Substitutions in a minibinder directed at cytochrome C

The target is cytochrome C from Bacteroidota.

Target sequence: MKKILVTLLFIGGISSLSHAQTRIPPNVQKLLQKNTCLACHNADKKLVGPAYKEVMQKKKYKPEQIVELIYKPNPKNWPGYPPMAPMAQVPKNEALIIAKWIASLK

Starting binder sequence: NIVTRIIKYIFKNIQIAKKNPKTARIAIIKAVKAIVKARILLNKKKENGEVSEEEAEKLEDALDAATLELTTTTQTVFHD

A model of the two together, with the target as the first chain:
């Protein structure tokens, strides 16, 4: 009986540790959603496009570089992914907020 | 009205993505490109006075709803 209770506690604890995910600040989440970024991107896992953490791990972009790539994507940087469409509809101030957050990821 | 037709096309591709996993990636890409086009065209119409403020708000709300549904669909279709 005591071994069963201990096993249940360990299972619960292990599951919680295994599911750690990048938290997105609420103001950034709204901008990512409004500007259609989350249809193709996730912070931690690849979707249609690379995960934002993968971008920072491989390219180490500064915020200004990310802003430029939002408007003028370079598909040659990511040959295993479909080309990202230019996001001409994104206001410049919102692109900078998004870019600063992406650049803060490790 | 061209913006309204683009919005119908966005929702069509969202439904395609929900129904067929094999074509979902293509349908999602088509929907994203259409959202961008519709928002650019709507902004131009607002600047040119070709749409009333009330109609522009209705179309923006529809685009926001489509964008949210697309994100939800992508997360459902491409979960690990």
């Amino acid at each position: 009986m005591k071994k069963i209770l201990v096993t249940l506690l360990f299972i619960g604890g292990i599951s919680s540790l295994s599911h750690a995910q990048t938290r997105i600040p609420p103001n950034v989440q709204k901008l990512l959603q409004k500007n259609t970024c989350l249809a193709c991107h996730n912070a931690d896992k690849k979707l249609v496009g690379p995960a934002y953490k993968e971008v920072m791990q491989k390219k180490k972009y500064k915020p200004e570089q990310i802003v430029e790539l939002i408007y003028k994507p370079n598909p040659k940087n990511w040959p295993g992914y479909p080309p990202m469409a230019p996001m001409a509809q994104v206001p410049k101030n919102e692109a900078l907020i998004i870019a600063k957050w992406i650049a803060s990821l490790k | 009205n061209i913006v309204t037709r683009i919005i119908k096309y966005i929702f069509k591709n969202i439904q395609i993505a929900k129904k067929n996993p094999k074509t979902a990636r293509i349908a999602i890409i088509k929907a994203v490109k259409a959202i961008v086009k519709a928002r650019i065209l709507l902004n131009k119409k607002k600047e040119n006075g070709e749409v009333s403020e009330e109609e522009a708000e209705k179309l923006e709300d529809a685009l926001d709803a489509a964008t949210l549904e697309l994100t939800t669909t992508t997360q459902t279709v491409f979960h690990d």

None of these binders has been made or assayed, and all structures and effects on binding are computed predictions.

1. The starting design serves as the baseline for two substitutions in binder helix 3, lysine 58 to arginine and leucine 68 to glutamate. Lys58 has no stable contact, and Leu68 grazes target Gln33. The variant is predicted to impair binding. Arg58 also lacks a partner and Glu68 keeps the marginal contact, so the interface does not explain the loss.

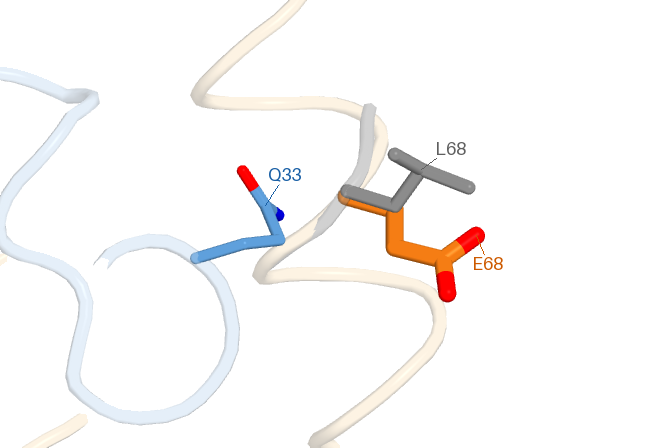
Leucine 68 to glutamate beside target Gln33, with the old side chain in gray, the new one in orange and the target in blue. Here and below, any dashes link polar atoms that lie close in one sampled model; the description keeps to bonds found in a majority of the models.

2. In binder helix 2, valine 32 to tyrosine replaces a residue that rests against target Thr36. The predicted effect is strongly deleterious. The binder can no longer be placed reliably on the target, which suggests that a site suited to valine has no room for an aromatic ring.

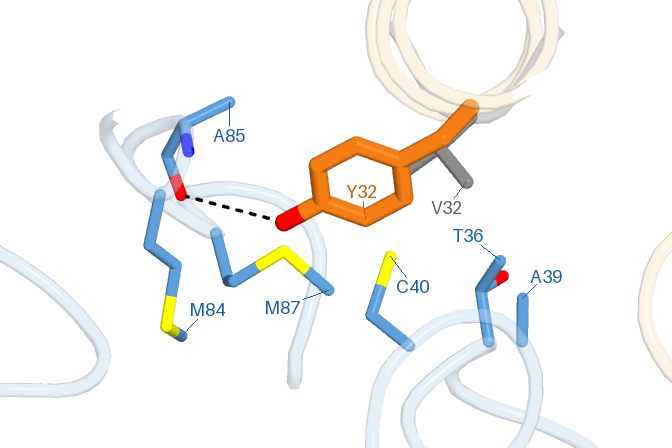
Valine 32 to tyrosine, with target Thr36, Ala39, Cys40, Met84, Ala85 and Met87.

3. Isoleucine 35 to valine is combined with valine 36 to glutamine in binder helix 2. Ile35 contacts target Thr36, while Val36 lies against target Met87 and Gln89. The pair is predicted to impair binding severely. No dependable bound arrangement emerges. Shortening one side chain and making its neighbor polar may erode a shared nonpolar surface, although either change could dominate.

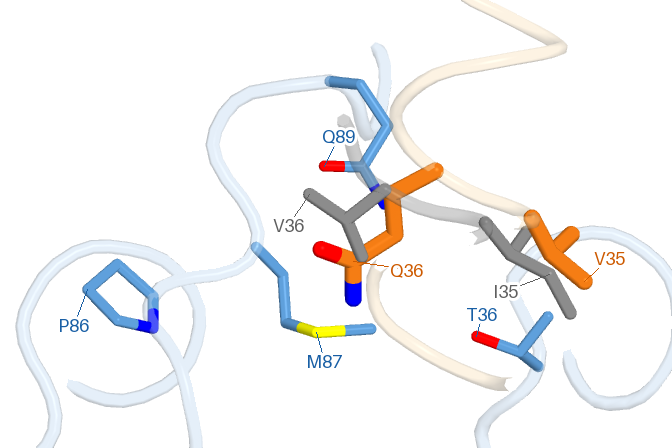
Isoleucine 35 to valine and valine 36 to glutamine, near target Thr36, Pro86, Met87 and Gln89.

4. This variant carries proline 21 to glutamate, at a binder loop position with no persistent contact, and valine 36 to alanine, opposite target Met87 and Gln89. It is predicted to be neutral, and the baseline is retained. Glu21 gains no partner, and Ala36 keeps only target Gln89. Losing the methionine contact appears tolerable here, unless the loop substitution offsets a cost.

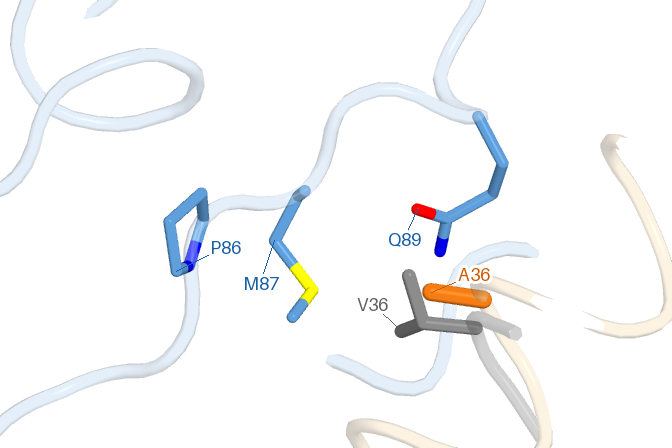
Valine 36 to alanine, with target Pro86, Met87 and Gln89.

5. Valine 32 to threonine is paired with aspartate 80 to serine. Binder Val32 abuts target Thr36, and the terminal Asp80 only brushes target Lys45. Binding is predicted to be impaired. Ser80 keeps that faint contact, while Thr32 sits loosely among target Thr36, Ala39, Cys40 and Met87. Threonine resembles valine in shape but swaps a methyl for a hydroxyl, so added polarity is a plausible cause.

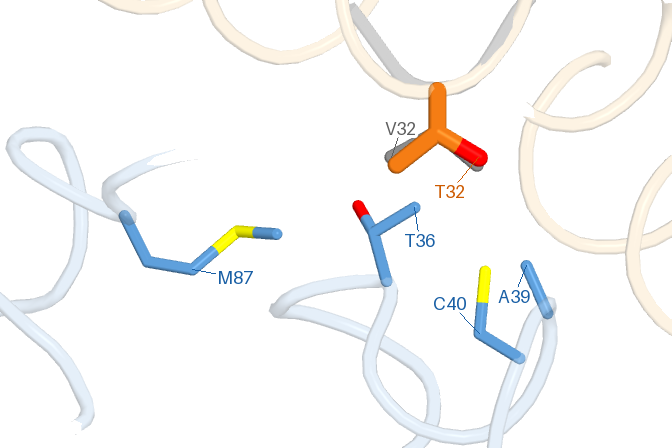
Valine 32 to threonine among target Thr36, Ala39, Cys40 and Met87.

6. Threonine 74 to alanine alters binder helix 3, where Thr74 touches target Ala39 and Leu47 and hydrogen-bonds to the Ala39 backbone. The substitution is predicted to be neutral and is not adopted. Ala74 retains only the packing against target Ala39, implying that the hydrogen bond adds little net stability, perhaps because its partners must first shed water.

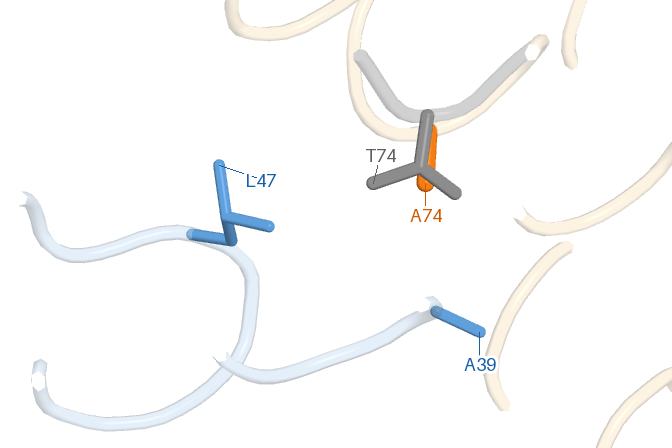
Threonine 74 to alanine, with target Ala39 and Leu47.

7. Lysine 33 to isoleucine changes a residue of binder helix 2 that just reaches target Ala85. Predicted binding is essentially unchanged, and the baseline stands. Ile33 makes the same glancing contact, so its nonpolar side chain probably finds little surface to bury.

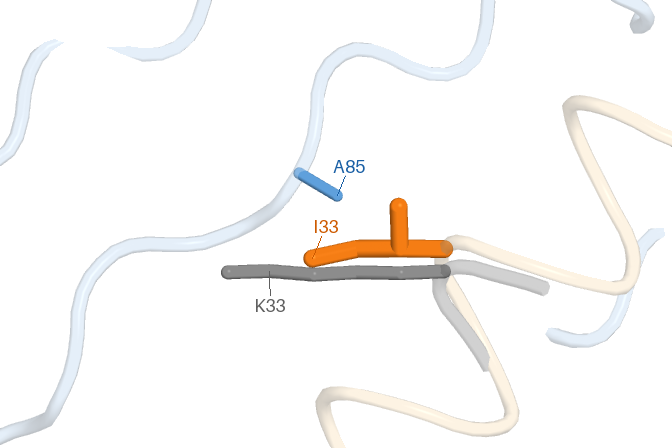
Lysine 33 to isoleucine beside target Ala85.

8. Valine 32 to glutamate and isoleucine 35 to methionine replace two binder residues that both lean on target Thr36. Together they are predicted to be highly deleterious. The bound position becomes too uncertain for contacts to be assigned. The cost of burying a charge at binder position 32 is a likely cause, though the flexible methionine may contribute.

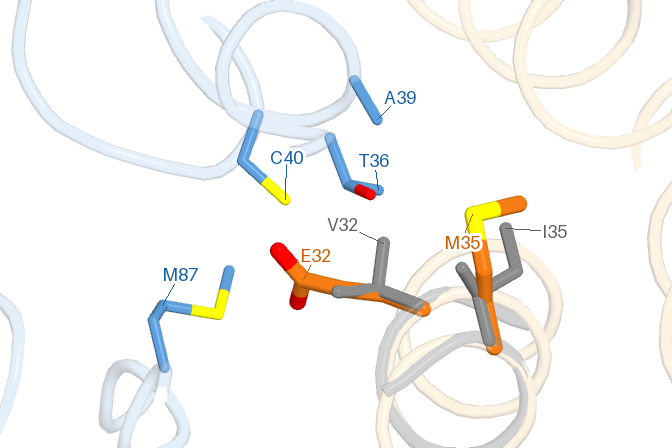
Valine 32 to glutamate and isoleucine 35 to methionine, overlaid on the baseline pose with target Thr36, Ala39, Cys40 and Met87.

9. Isoleucine 40 to asparagine falls further along binder helix 2, where Ile40 meets target Ala88 and Gln89. This substitution is predicted to impair binding. Asn40 only skims both residues, and its short polar side chain presumably covers this target loop less well than a branched hydrocarbon does.

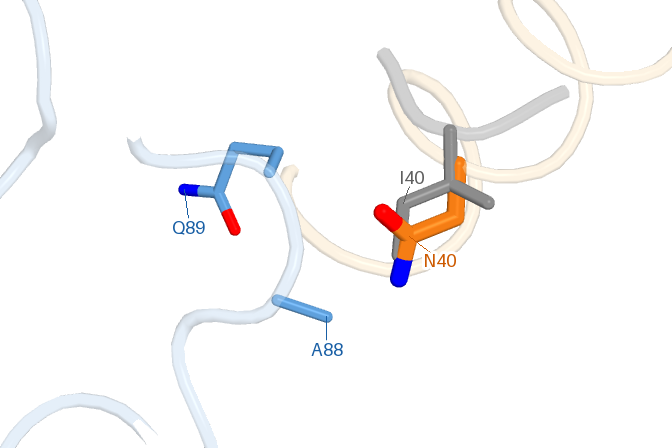
Isoleucine 40 to asparagine, with target Ala88 and Gln89.

10. Threonine 67 to isoleucine lies in binder helix 3. Thr67 contacts target Thr36 and forms a backbone hydrogen bond to target Gln33. The substitution is predicted to be beneficial and enters the baseline. Ile67 packs against both residues without the hydrogen bond, and binder Val32 gains a contact with target Met87. Fuller nonpolar packing around target Thr36 seems to outweigh the lost polar interaction.

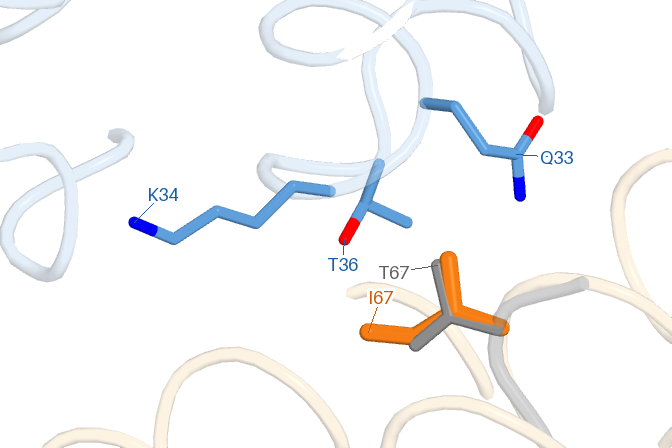
Threonine 67 to isoleucine, with target Gln33, Lys34 and Thr36.

11. Valine 32 to alanine and isoleucine 40 to valine shorten two binder side chains. Val32 now touches target Thr36 and Met87, and Ile40 touches target Ala88 and Gln89. The variant is predicted to impair binding greatly. Val40 keeps both partners, whereas Ala32 loses Met87 and scarcely reaches Thr36. A gap at binder position 32 is therefore the likelier explanation.

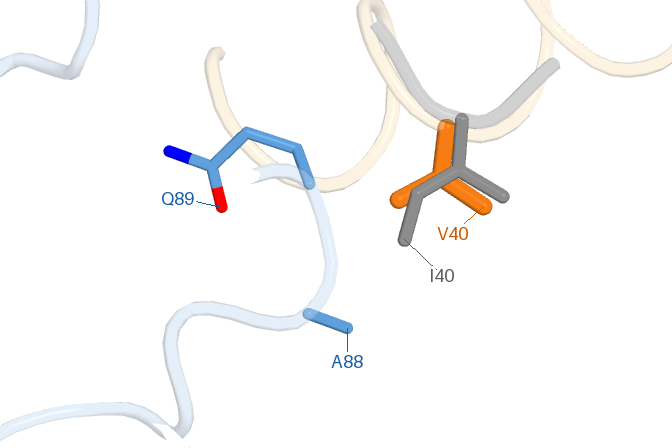
Isoleucine 40 to valine beside target Ala88 and Gln89.

12. Isoleucine 29 to valine accompanies valine 36 to alanine in binder helix 2. Ile29 spans target Val48 and Pro82, and Val36 spans target Met87 and Gln89. A deleterious effect is predicted. Val29 retains only Pro82, and Ala36 makes tenuous contact with target Pro86 and Gln89. Since Ala36 is tolerated in variant 4, the lost contact with target Val48 may matter, but the baseline also differs.

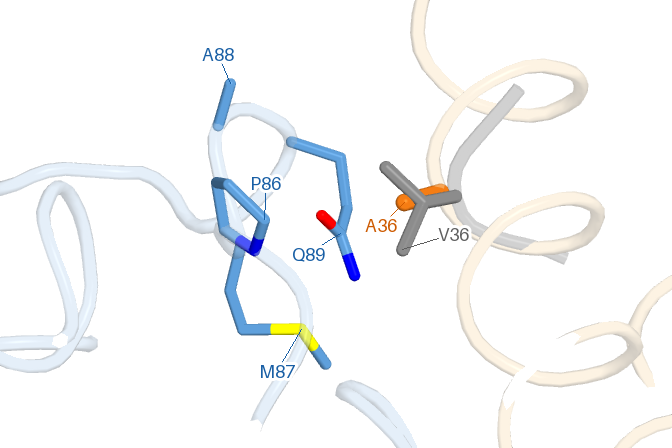
Valine 36 to alanine, facing target Pro86, Met87, Ala88 and Gln89.

13. Lysine 33 to methionine and arginine 39 to glutamate change two basic residues of binder helix 2, which in this baseline lie against target Ala85 and Gln89, respectively. The combination is predicted to be deleterious. Met33 loosens its contact, while Glu39 still meets target Gln89. Reduced packing or altered charge could be responsible, and the contacts do not settle which.

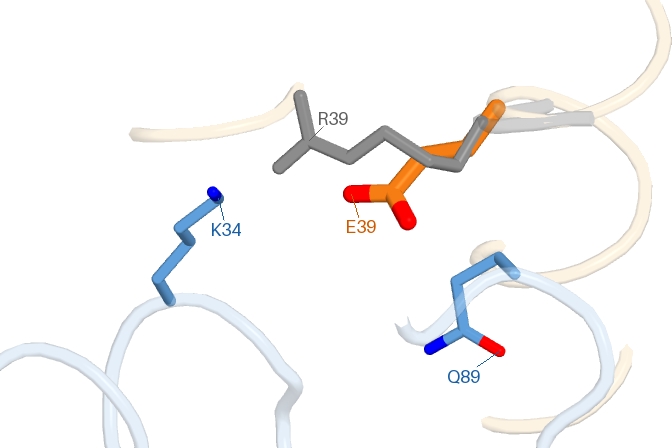
Arginine 39 to glutamate, with target Lys34 and Gln89.

14. Valine 36 to alanine is joined by phenylalanine 78 to tyrosine, near the end of binder helix 3. Val36 contacts target Met87 and Gln89, and Phe78 contacts target Val48. The variant is predicted to impair binding. Tyr78 reaches both target Leu47 and Val48, but Ala36 keeps only a slight contact with Gln89. Thinner packing at binder position 36 may be the cause, or the tyrosine hydroxyl may be poorly accommodated.

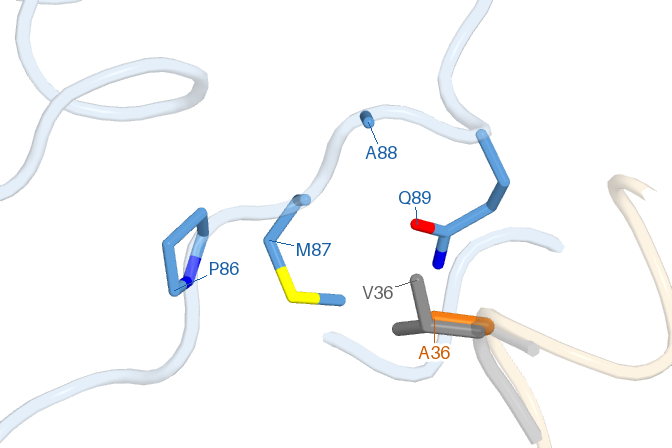
Valine 36 to alanine beside the target loop from Pro86 to Gln89.

15. Leucine 68 to alanine and leucine 70 to histidine both lie in binder helix 3. Leu68 is at the fringe of target Gln33, and Leu70 sits on target Ala39. The pair is predicted to be strongly deleterious. No well-defined complex is obtained. A polar ring against the target alanine's methyl group is a plausible problem, although a role for binder Leu68 cannot be excluded.

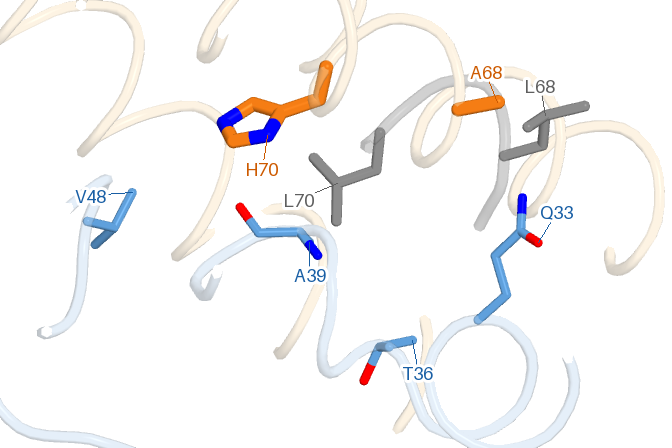
Leucine 70 to histidine and leucine 68 to alanine, with target Gln33, Thr36, Ala39 and Val48.

16. Arginine 25 to glutamate is combined with isoleucine 35 to glutamine in binder helix 2. In this baseline, Arg25 lightly touches target Leu47 and Val48, and Ile35 rests on target Thr36. The outcome is predicted to be neutral, so neither substitution is kept. Glu25 lies against target Val48 and Pro82, and Gln35 adds a hydrogen bond to its Thr36 contact. These gains may be cancelled elsewhere, as binder Val32 loses its packing against target Thr36, and binder Ile67 against target Gln33.

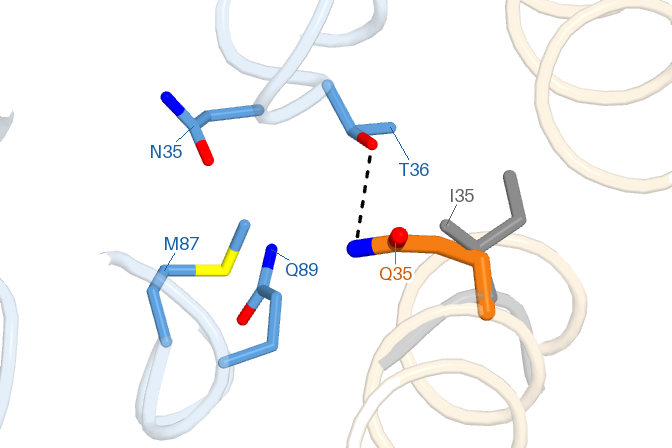
Isoleucine 35 to glutamine, with target Asn35, Thr36, Met87 and Gln89.

17. Arginine 25 to proline and lysine 44 to glutamate sit toward opposite ends of binder helix 2. Arg25 grazes target Leu47 and Val48, and Lys44 has no lasting contact. The variant is predicted to improve binding and becomes the baseline. Pro25 only brushes Val48 and Glu44 has no partner, but binder Phe78 now packs against target Leu47. The benefit may be indirect, through a shift in how the binder sits or a better charge match to this lysine-rich target, and neither substitution can be credited alone.

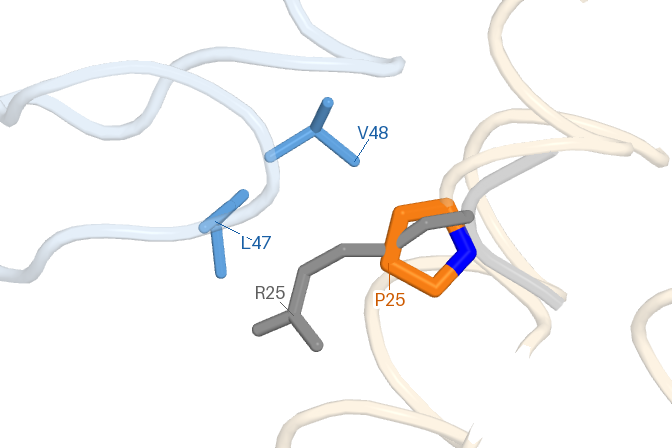
Arginine 25 to proline, with target Leu47 and Val48.

18. Valine 32 to alanine is paired with leucine 68 to alanine. Binder Val32 bridges target Thr36 and Met87, while Leu68 just reaches target Gln33. Binding is predicted to be severely impaired. Ala68 keeps its marginal contact, but Ala32 is left with only a trace of contact with Thr36, and binder Ile67 no longer packs against that residue. As in variant 11, alanine seems too small for position 32, although neither variant isolates it.

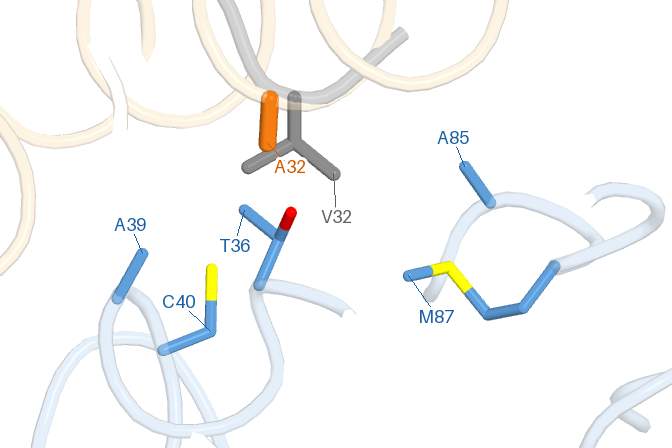
Valine 32 to alanine among target Thr36, Ala39, Cys40, Ala85 and Met87.

19. Alanine 62 to glycine and histidine 79 to leucine alter binder helix 3. Ala62 makes no regular contact, and His79 skims target Lys45. The pair is predicted to be beneficial and is carried forward. Gly62 gains no partner, whereas Leu79 settles against target Lys45 and Leu47. Nonpolar contact with the leucine and the lysine's hydrocarbon stem probably explains the gain, though the glycine is not assessed separately.

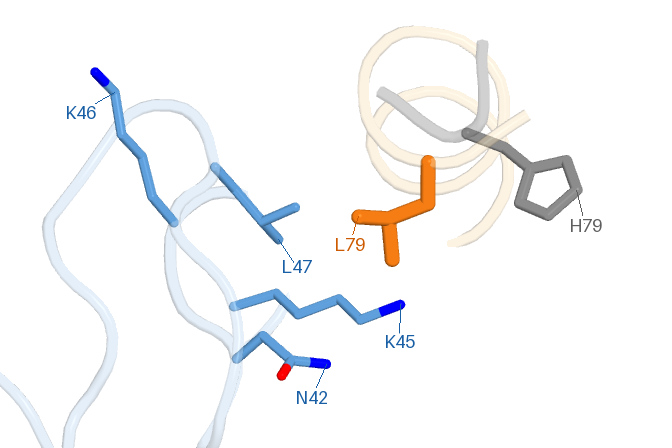
Histidine 79 to leucine, with target Asn42, Lys45, Lys46 and Leu47.

Variant 19 is the best design overall. It has a confidently modelled interface and is predicted to bind far better than the starting design. It carries arginine 25 to proline, lysine 44 to glutamate, alanine 62 to glycine, threonine 67 to isoleucine and histidine 79 to leucine.

Final binder sequence: NIVTRIIKYIFKNIQIAKKNPKTAPIAIIKAVKAIVKARILLNEKKENGEVSEEEAEKLEDGLDAAILELTTTTQTVFLD

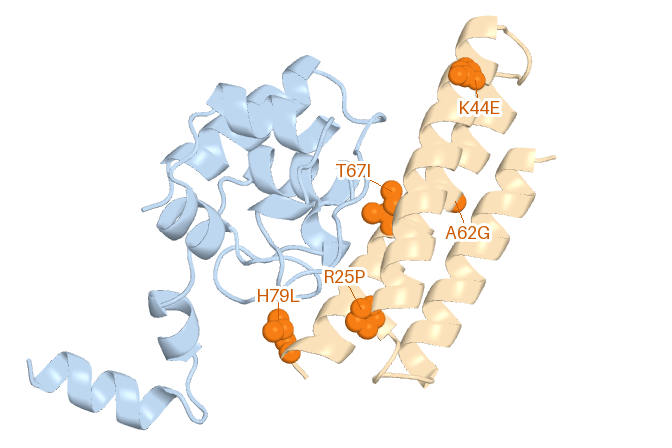
The final complex, with the target in pale blue, the binder in pale orange and the side chains that differ from the start as orange spheres.

The predictions favor a largely nonpolar face formed by binder helices 2 and 3. At its center, binder Val32, Ile35 and Ile67 gather around target Thr36. Position 32 appears to need a compact, branched hydrocarbon, since every variant with a larger, smaller, polar or charged residue there fares worse. Isoleucine is preferred to threonine at position 67, and position 35 can accept a hydrogen-bonding glutamine in at least one setting.

Around this center, the favored design keeps aliphatic side chains, with binder Ile29 on target Val48 and Pro82, binder Val36 and Ile40 on the target loop from Met87 to Gln89, and binder Leu70 on target Ala39. Binder Ile28, Phe78 and Leu79 extend the nonpolar cover over target Lys45, Leu47 and Val48. Binder Thr71 and Thr74 supply hydrogen bonds to target Gln33 and the Ala39 backbone, although the second appears dispensable.

The predictions argue against replacing binder Val32, placing polar residues at positions 40 or 70, shortening several packing side chains at once, or removing the basic Lys33 and Arg39 together. Binder Leu68 is also safer retained, because every variant replacing it fares worse. Apart from those at positions 32 and 40, these cautions rest entirely on paired substitutions.